Designing a minibinder against a lactococcin 972 family bacteriocin

A tryptophan in a loop is the landmark of this site on the target, a lactococcin 972 family bacteriocin from Micrococcales. The binder is a helical protein of 78 residues. Every structure and binding outcome here comes from prediction, and nothing has been measured.

Target sequence: MNIRRTVAGVILALSLASSGGAAAMAASIVPAEGGVWNYGVSAGVHLYSDYFNQNKCHGTSTQNDWGSSSSPNVAANSWANNSQPTTKFQNNRAYYRVC

Starting binder: GNKKLSKKERFTIYQLKVLFDWQFGKRNKRARRLARRTIRFLERNPKKAIRFKRRIDRLPPRKFSRRRLARLMRRLLA

Predicted starting complex, target first:
């Protein structure tokens, strides 16, 4: 039984309809649960989601048309890192979670 | 640079290589061999790399699977 996948996260679906989408495909934010969440598409081929939280155990994951990928849960004060391939800017999703 | 391949063709082949490695890199030897054969073929036929990427990008998300990708790769090589 895998209960880690029931931990709440924020879905940010990016759809690039404009030529300026490179900036929209890279973000660094402070989630409501704290920490720093970095996500986007790097080098045009990697959908990534990296999450650091100083107070809570946490993790991160991605999903697109080719499948999904997830980090393990990690202890506070460390990075959870995750990436998977992409071939396009559409239909890429990143998630973070706390435990 | 390689003057036989355009920048777009090189990038497209790289995208497919990364995808194939993720889809097939931890599978059996036959699956890994199929991926390598396909990449070599696309390097020799770079306009087909553009068309192949377009074909897989247009698959409905619910229709995509590793098995279907492998089938498309085998058809390409036939």
């Amino acid at each position: 039984m895998n209960i880690r996948r029931t931990v709440a996260g924020v879905i940010l679906a990016l759809s690039l309809a404009s030529s300026g989408g490179a900036a929209a495909m890279a973000a660094s934010i402070v989630p409501a649960e704290g920490g720093v969440w970095n996500y986007g598409v790097s080098a045009g081929v990697h959908l990534y989601s990296d999450y650091f939280n100083q107070n809570k155990c946490h993790g991160t994951s991605t999903q697109n048309d080719w499948g999904s990928s997830s980090s393990p849960n990690v202890a506070a004060n460390s990075w959870a890192n995750n990436s998977q391939p992409t071939t396009k800017f559409q239909n890429n999703r990143a998630y973070y979670r706390v435990c | 640079g390689n003057k036989k391949l355009s920048k777009k063709e090189r990038f497209t082949i790289y995208q497919l290589k990364v995808l194939f490695d993720w889809q097939f890199g931890k599978r059996n030897k036959r699956a890994r061999r199929l991926a390598r054969r396909t990449i070599r073929f696309l390097e020799r036929n770079p306009k087909k790399a553009i068309r192949f990427k377009r074909r897989i990008d247009r698959l409905p998300p619910r229709k995509f699977s590793r098995r279907r990708l492998a089938r498309l790769m085998r058809r390409l090589l036939a």

That tryptophan, W66, is initially surrounded by binder L19, W22, I56 and F64. The binder's first helix also runs past target G44, V45 and P85, while its third helix meets target T87 and K88. Each step makes changes to the template, meaning the best design so far, and is compared with it.

Step 1 is W22I + K53S. Binder W22, in the first helix, lies against target W66, G67, Q84 and P85, while K53, in the third, touches target T87 and hydrogen-bonds to its backbone. The binder ends up binding far worse in the prediction. No reliable complex emerges, plausibly because both a broad ring and a long hydrogen-bond donor are gone, though their effects cannot be separated.

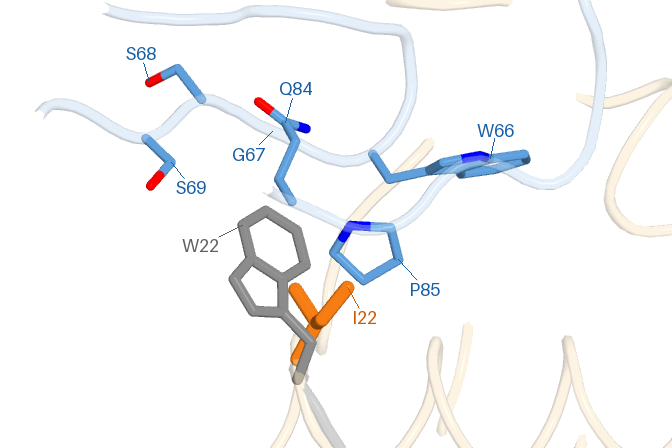
W22I overlaid on the template's pose near target W66, G67, Q84 and P85, with the old side chain gray, the new one orange and target residues blue. The close-ups each come from a single predicted structure, whose polar contacts are dashed; only those that persist from model to model count as bonds in the text.

Step 2 is L19F + F64L. Binder L19, in the first helix, and F64, in the loop after the third, both rest on target W66. With this pair, predicted binding weakens sharply. The binder has no dependable placement, which suggests that the aromatic and aliphatic groups around the tryptophan cannot simply trade places.

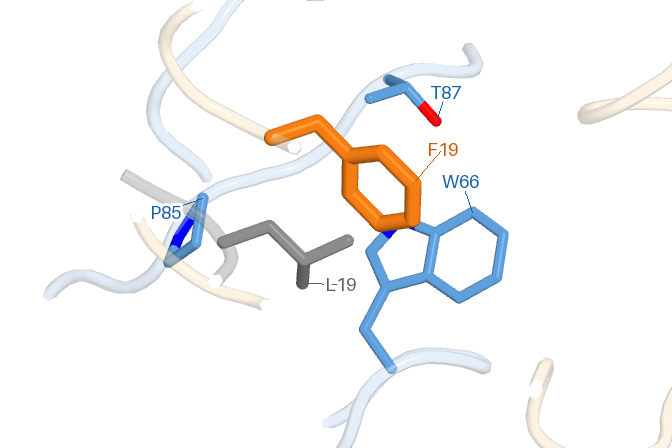
L19F beside target W66, P85 and T87.

Step 3 is F64L alone, replacing the loop's phenyl ring against target W66. The change strongly disfavors modelled binding. Again no trustworthy pose appears, so F64L is damaging even without L19F. The shorter, branched leucine may fail to reach or fit the tryptophan.

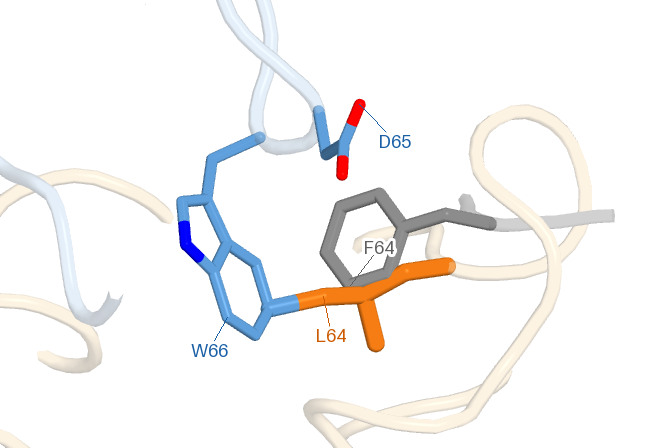
F64L beside target D65 and W66.

Step 4 is L77K, at a position in the binder's fourth helix with no lasting target contact. The binder is predicted to end up binding better, and this becomes the template. K77 also stays clear of the target, but binder L19 gains contact with target T87, and binder R62 forms a backbone-to-backbone hydrogen bond with target D65. The effect seems indirect, perhaps through how the helices settle.

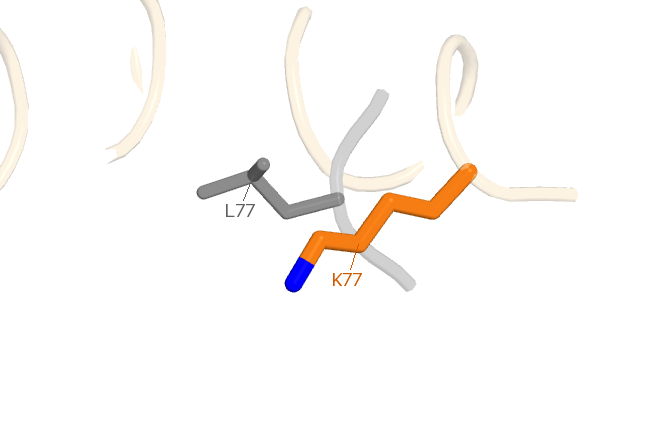
L77K with the old binder overlaid on the new pose and no target residue near enough to draw.

Step 5 is F11L + F64M. Binder F11, in the first helix, covers target G44 and V45, and F64 leans on target W66. With these changes, computed binding improves, and both are carried forward. L11 only grazes target A43 and V45, while M64 maintains the packing against W66. Flexible, unbranched methionine may follow the ring where leucine cannot, although neither change is tested alone.

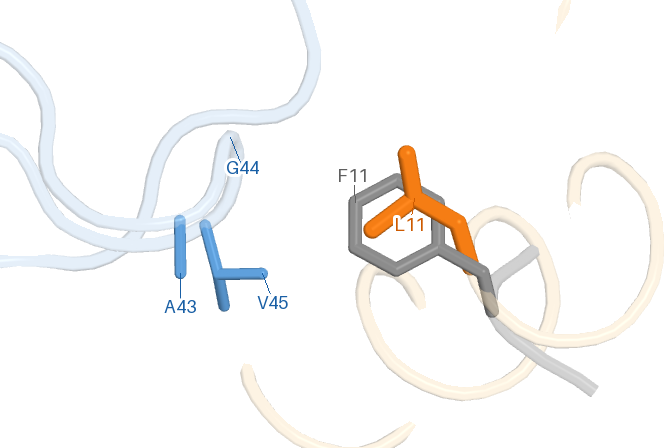
F11L beside target A43, G44 and V45.

Step 6 is Q23K. Binder Q23, in the first helix, hydrogen-bonds to the backbone of target W66. Lysine here is predicted to disfavor binding heavily. K23 still bonds to that backbone, but the link between binder R62 and target D65 disappears. The longer, charged side chain may disturb the binder's loop in this template, though the contacts hardly explain so large a drop.

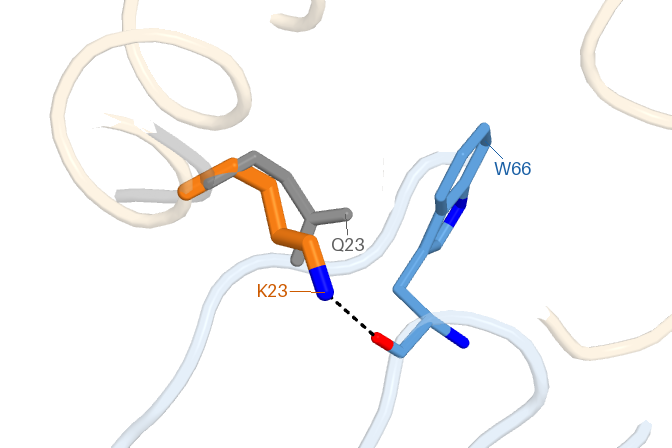
Q23K beside target W66.

Step 7 is V18L + D57Q. Binder V18, in the first helix, sits against target V45 and P85. Binder D57, in the third, hydrogen-bonds to target T87 and touches K88, which it also bonds through its own backbone. Expected binding ends up far worse, with no settled pose. Crowding at position 18 or loss of the short acidic side chain could each be responsible.

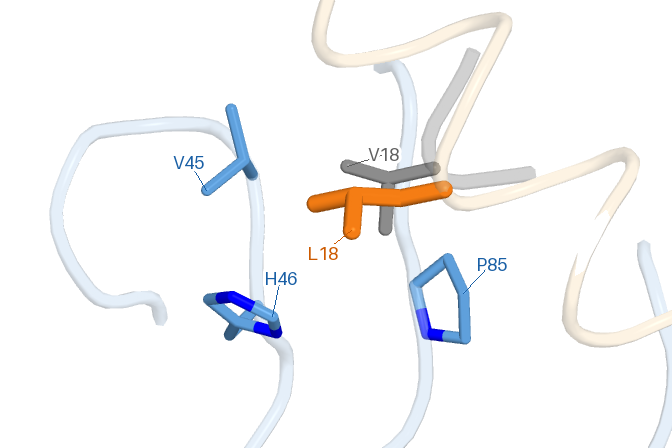
V18L beside target V45, H46 and P85.

Step 8 is Q23W + D57S, replacing the binder's hydrogen-bond partners for the target's W66 backbone and for T87 and K88. With the pair, modelled binding weakens. W23 lies against target W66, which S57 merely brushes. Binder Q15, V18 and L19 gain packing with target V45, H46 and P85, respectively. However, binder W22 leaves target G67, binder P61 leaves target D65, and binder K53 loses its bond to target T87. The added packing apparently cannot repay the lost hydrogen bonds.

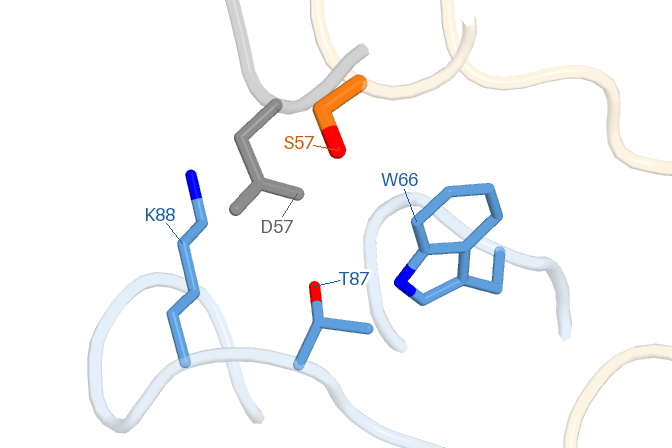
D57S beside target W66, T87 and K88.

Step 9 is L19Y, at a binder leucine that nestles against target W66. The change greatly disfavors predicted binding and leaves no convincing complex. Tyrosine is probably too bulky for this space, or its hydroxyl may be buried without a partner.

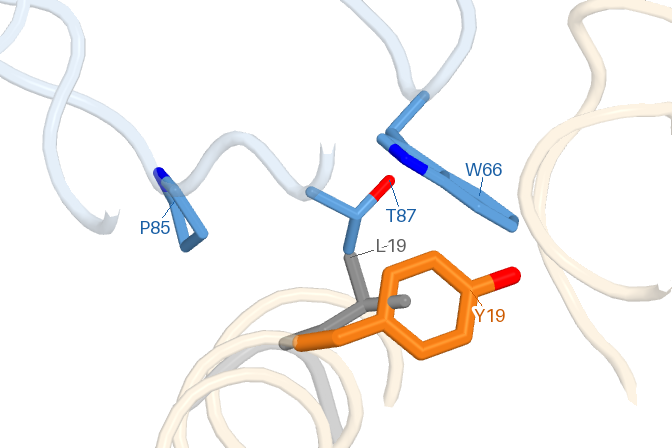
L19Y overlaid on the template's pose near target W66, P85 and T87.

Step 10 is D57A, at the binder aspartate that bonds to target T87 and K88. Here the binder is computed to end up binding far worse, and it cannot be placed with confidence. Alanine retains a backbone but has no carboxylate, so the side-chain bond to T87, and perhaps attraction to the positive K88, appears important.

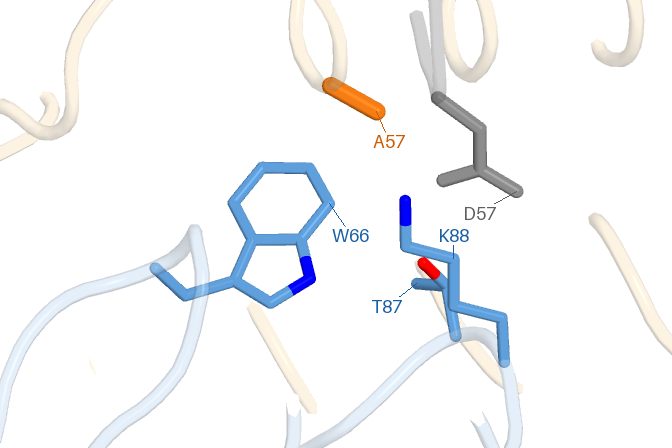
D57A beside target W66, T87 and K88.

Step 11 is L19S + K63H. Binder L19 presses on target W66, while binder K63, in the loop, only skims it. With both changed, expected binding falls steeply. No clear pose remains. A small polar serine probably leaves the tryptophan poorly covered, but a contribution from K63H cannot be excluded.

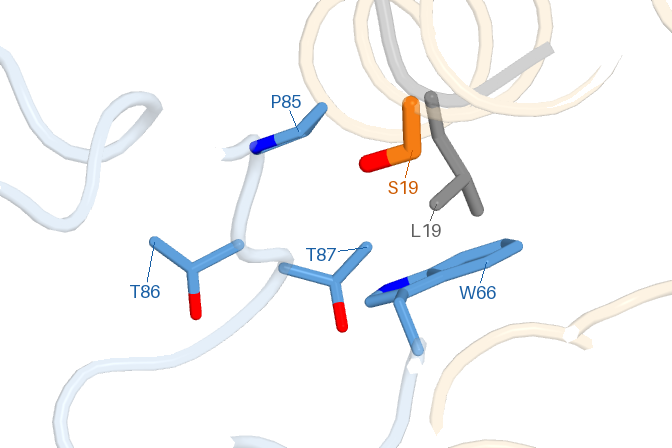
L19S beside target W66, P85, T86 and T87.

Step 12 is Y14L + V18A. Both binder residues lie in the first helix and contact target V45, and V18 also reaches target P85. The pair favors binding in the prediction and enters the template. L14 makes only faint contact with V45, and A18 stays against P85. Binder L11 now rests on target G44, and binder Q15 on target V45. Smaller side chains may let the helix seat more closely, though the credit belongs to the two changes together.

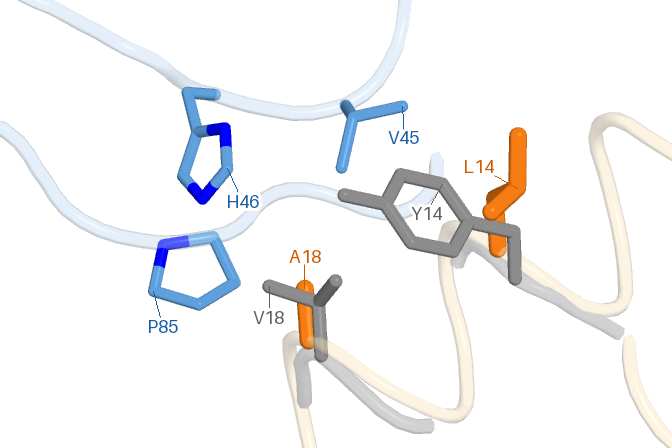
Y14L + V18A beside target V45, H46 and P85.

Step 13 is Q23K + D57E. Binder Q23 bonds to the backbone of target W66, and D57 to target T87 and K88. The binder is predicted to end up binding about as well as before, so the template stays. K23 and E57 keep the bonds to W66 and T87, and binder Q15 gains one to the T87 backbone. The K88 contacts go, as do those of binder A18 with target P85 and of binder P61 and R62 with target D65. Gains and losses may offset one another, but the contacts leave unclear why Q23K is tolerated here and not in step 6.

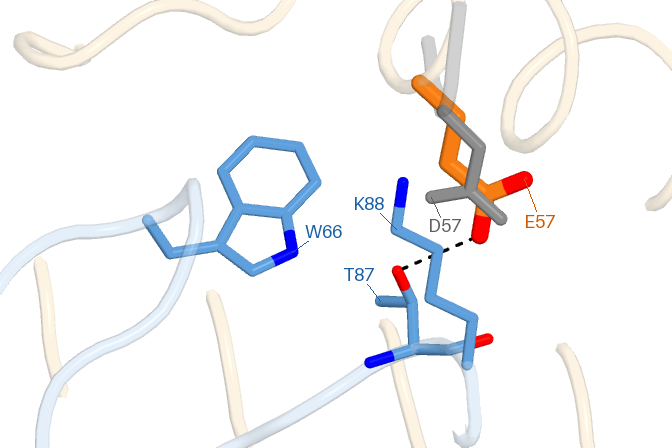
D57E beside target W66, T87 and K88.

Step 14 is Q15H + D57H. Binder Q15, in the first helix, hydrogen-bonds to the backbone of target G44 and touches V45 and T87, while binder D57 holds target T87 and K88. With the two histidines, computed binding weakens drastically, and no reliable arrangement is found. Rigid rings may be unable to reproduce the original hydrogen-bond geometry at either or both positions.

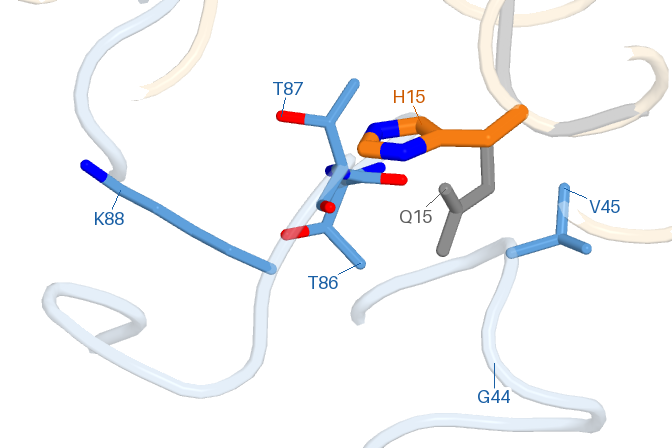
Q15H overlaid on the template's pose near target G44, V45, T87 and K88.

Step 15 is D57E alone, lengthening the binder's partner for target T87 and K88 by one carbon. The change disfavors modelled binding. E57 still bonds to T87 but gives up K88, and binder M64 comes away from target W66. Since the charge is unchanged, length seems to matter. The comparison with step 13 suggests that Q23K compensates when glutamate is present.

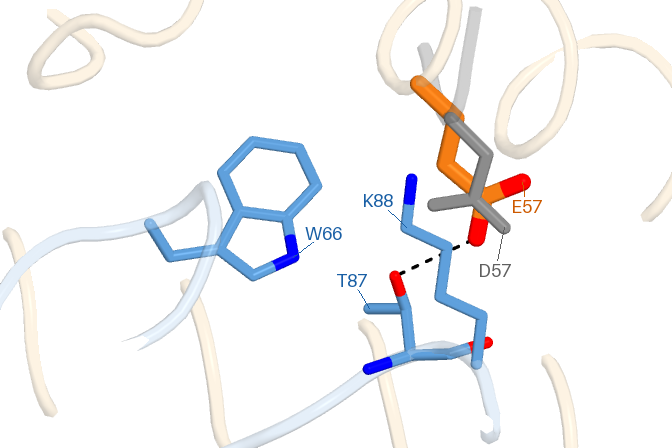
D57E with target W66, T87 and K88 nearby.

Step 16 is D57E + A70R. Binder D57 engages target T87 and K88, whereas binder A70, in the fourth helix, has no consistent target contact. As for this pair, predicted binding ends up worse. E57 keeps only the T87 bond, and R70 finds no steady partner on the target. Binder R62 and M64 lose their holds on target D65 and W66. The resemblance to step 15 points to glutamate as the likely cause.

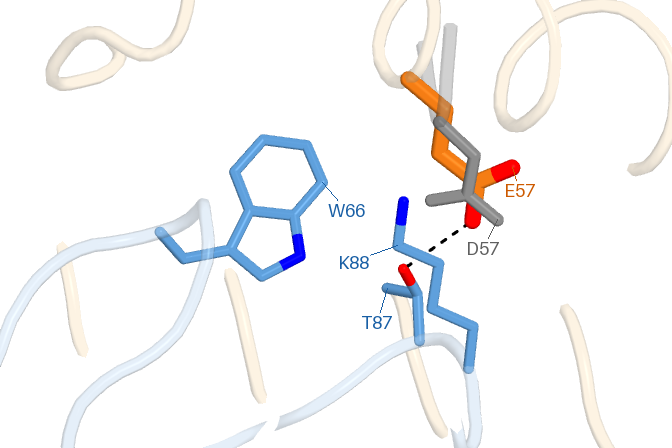
D57E alongside target W66, T87 and K88.

The best design overall is the template from step 12, carrying F11L + Y14L + V18A + F64M + L77K. It is predicted to bind far better than the starting binder, and its interface is modelled with confidence.

Final binder: GNKKLSKKERLTILQLKALFDWQFGKRNKRARRLARRTIRFLERNPKKAIRFKRRIDRLPPRKMSRRRLARLMRRLKA

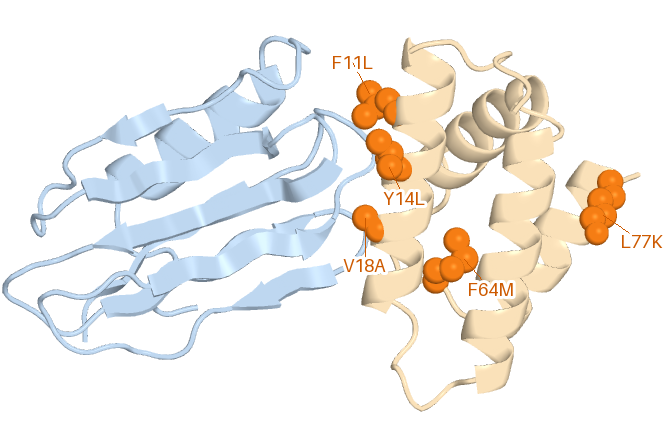
The whole final complex, with the target pale blue, the binder pale orange and side chains that differ from the start as orange spheres.

The predictions favor a binder that wraps target W66 in closely fitted nonpolar side chains: L19, W22, I56 and M64, with W22 also spanning target G67, Q84 and P85. Phenylalanine also serves at binder position 64, but leucine does not, and every variant replacing L19 or W22 fares far worse.

Around that core, they favor hydrogen bonds from binder Q15, Q23 and K53 to the backbones of target G44, W66 and T87, with the binder's P61 and R62 held against target D65. Binder position 57 is best served by a short aspartate engaging target T87 and K88. Alanine there is very costly, and glutamate breaks even only alongside Q23K, a change to avoid on its own.

Facing target G44, V45 and P85, the predictions favor modest nonpolar side chains, leucine at binder positions 11 and 14 and alanine at 18, although each is tested only as part of a pair. Away from the interface, they prefer lysine to leucine at binder position 77.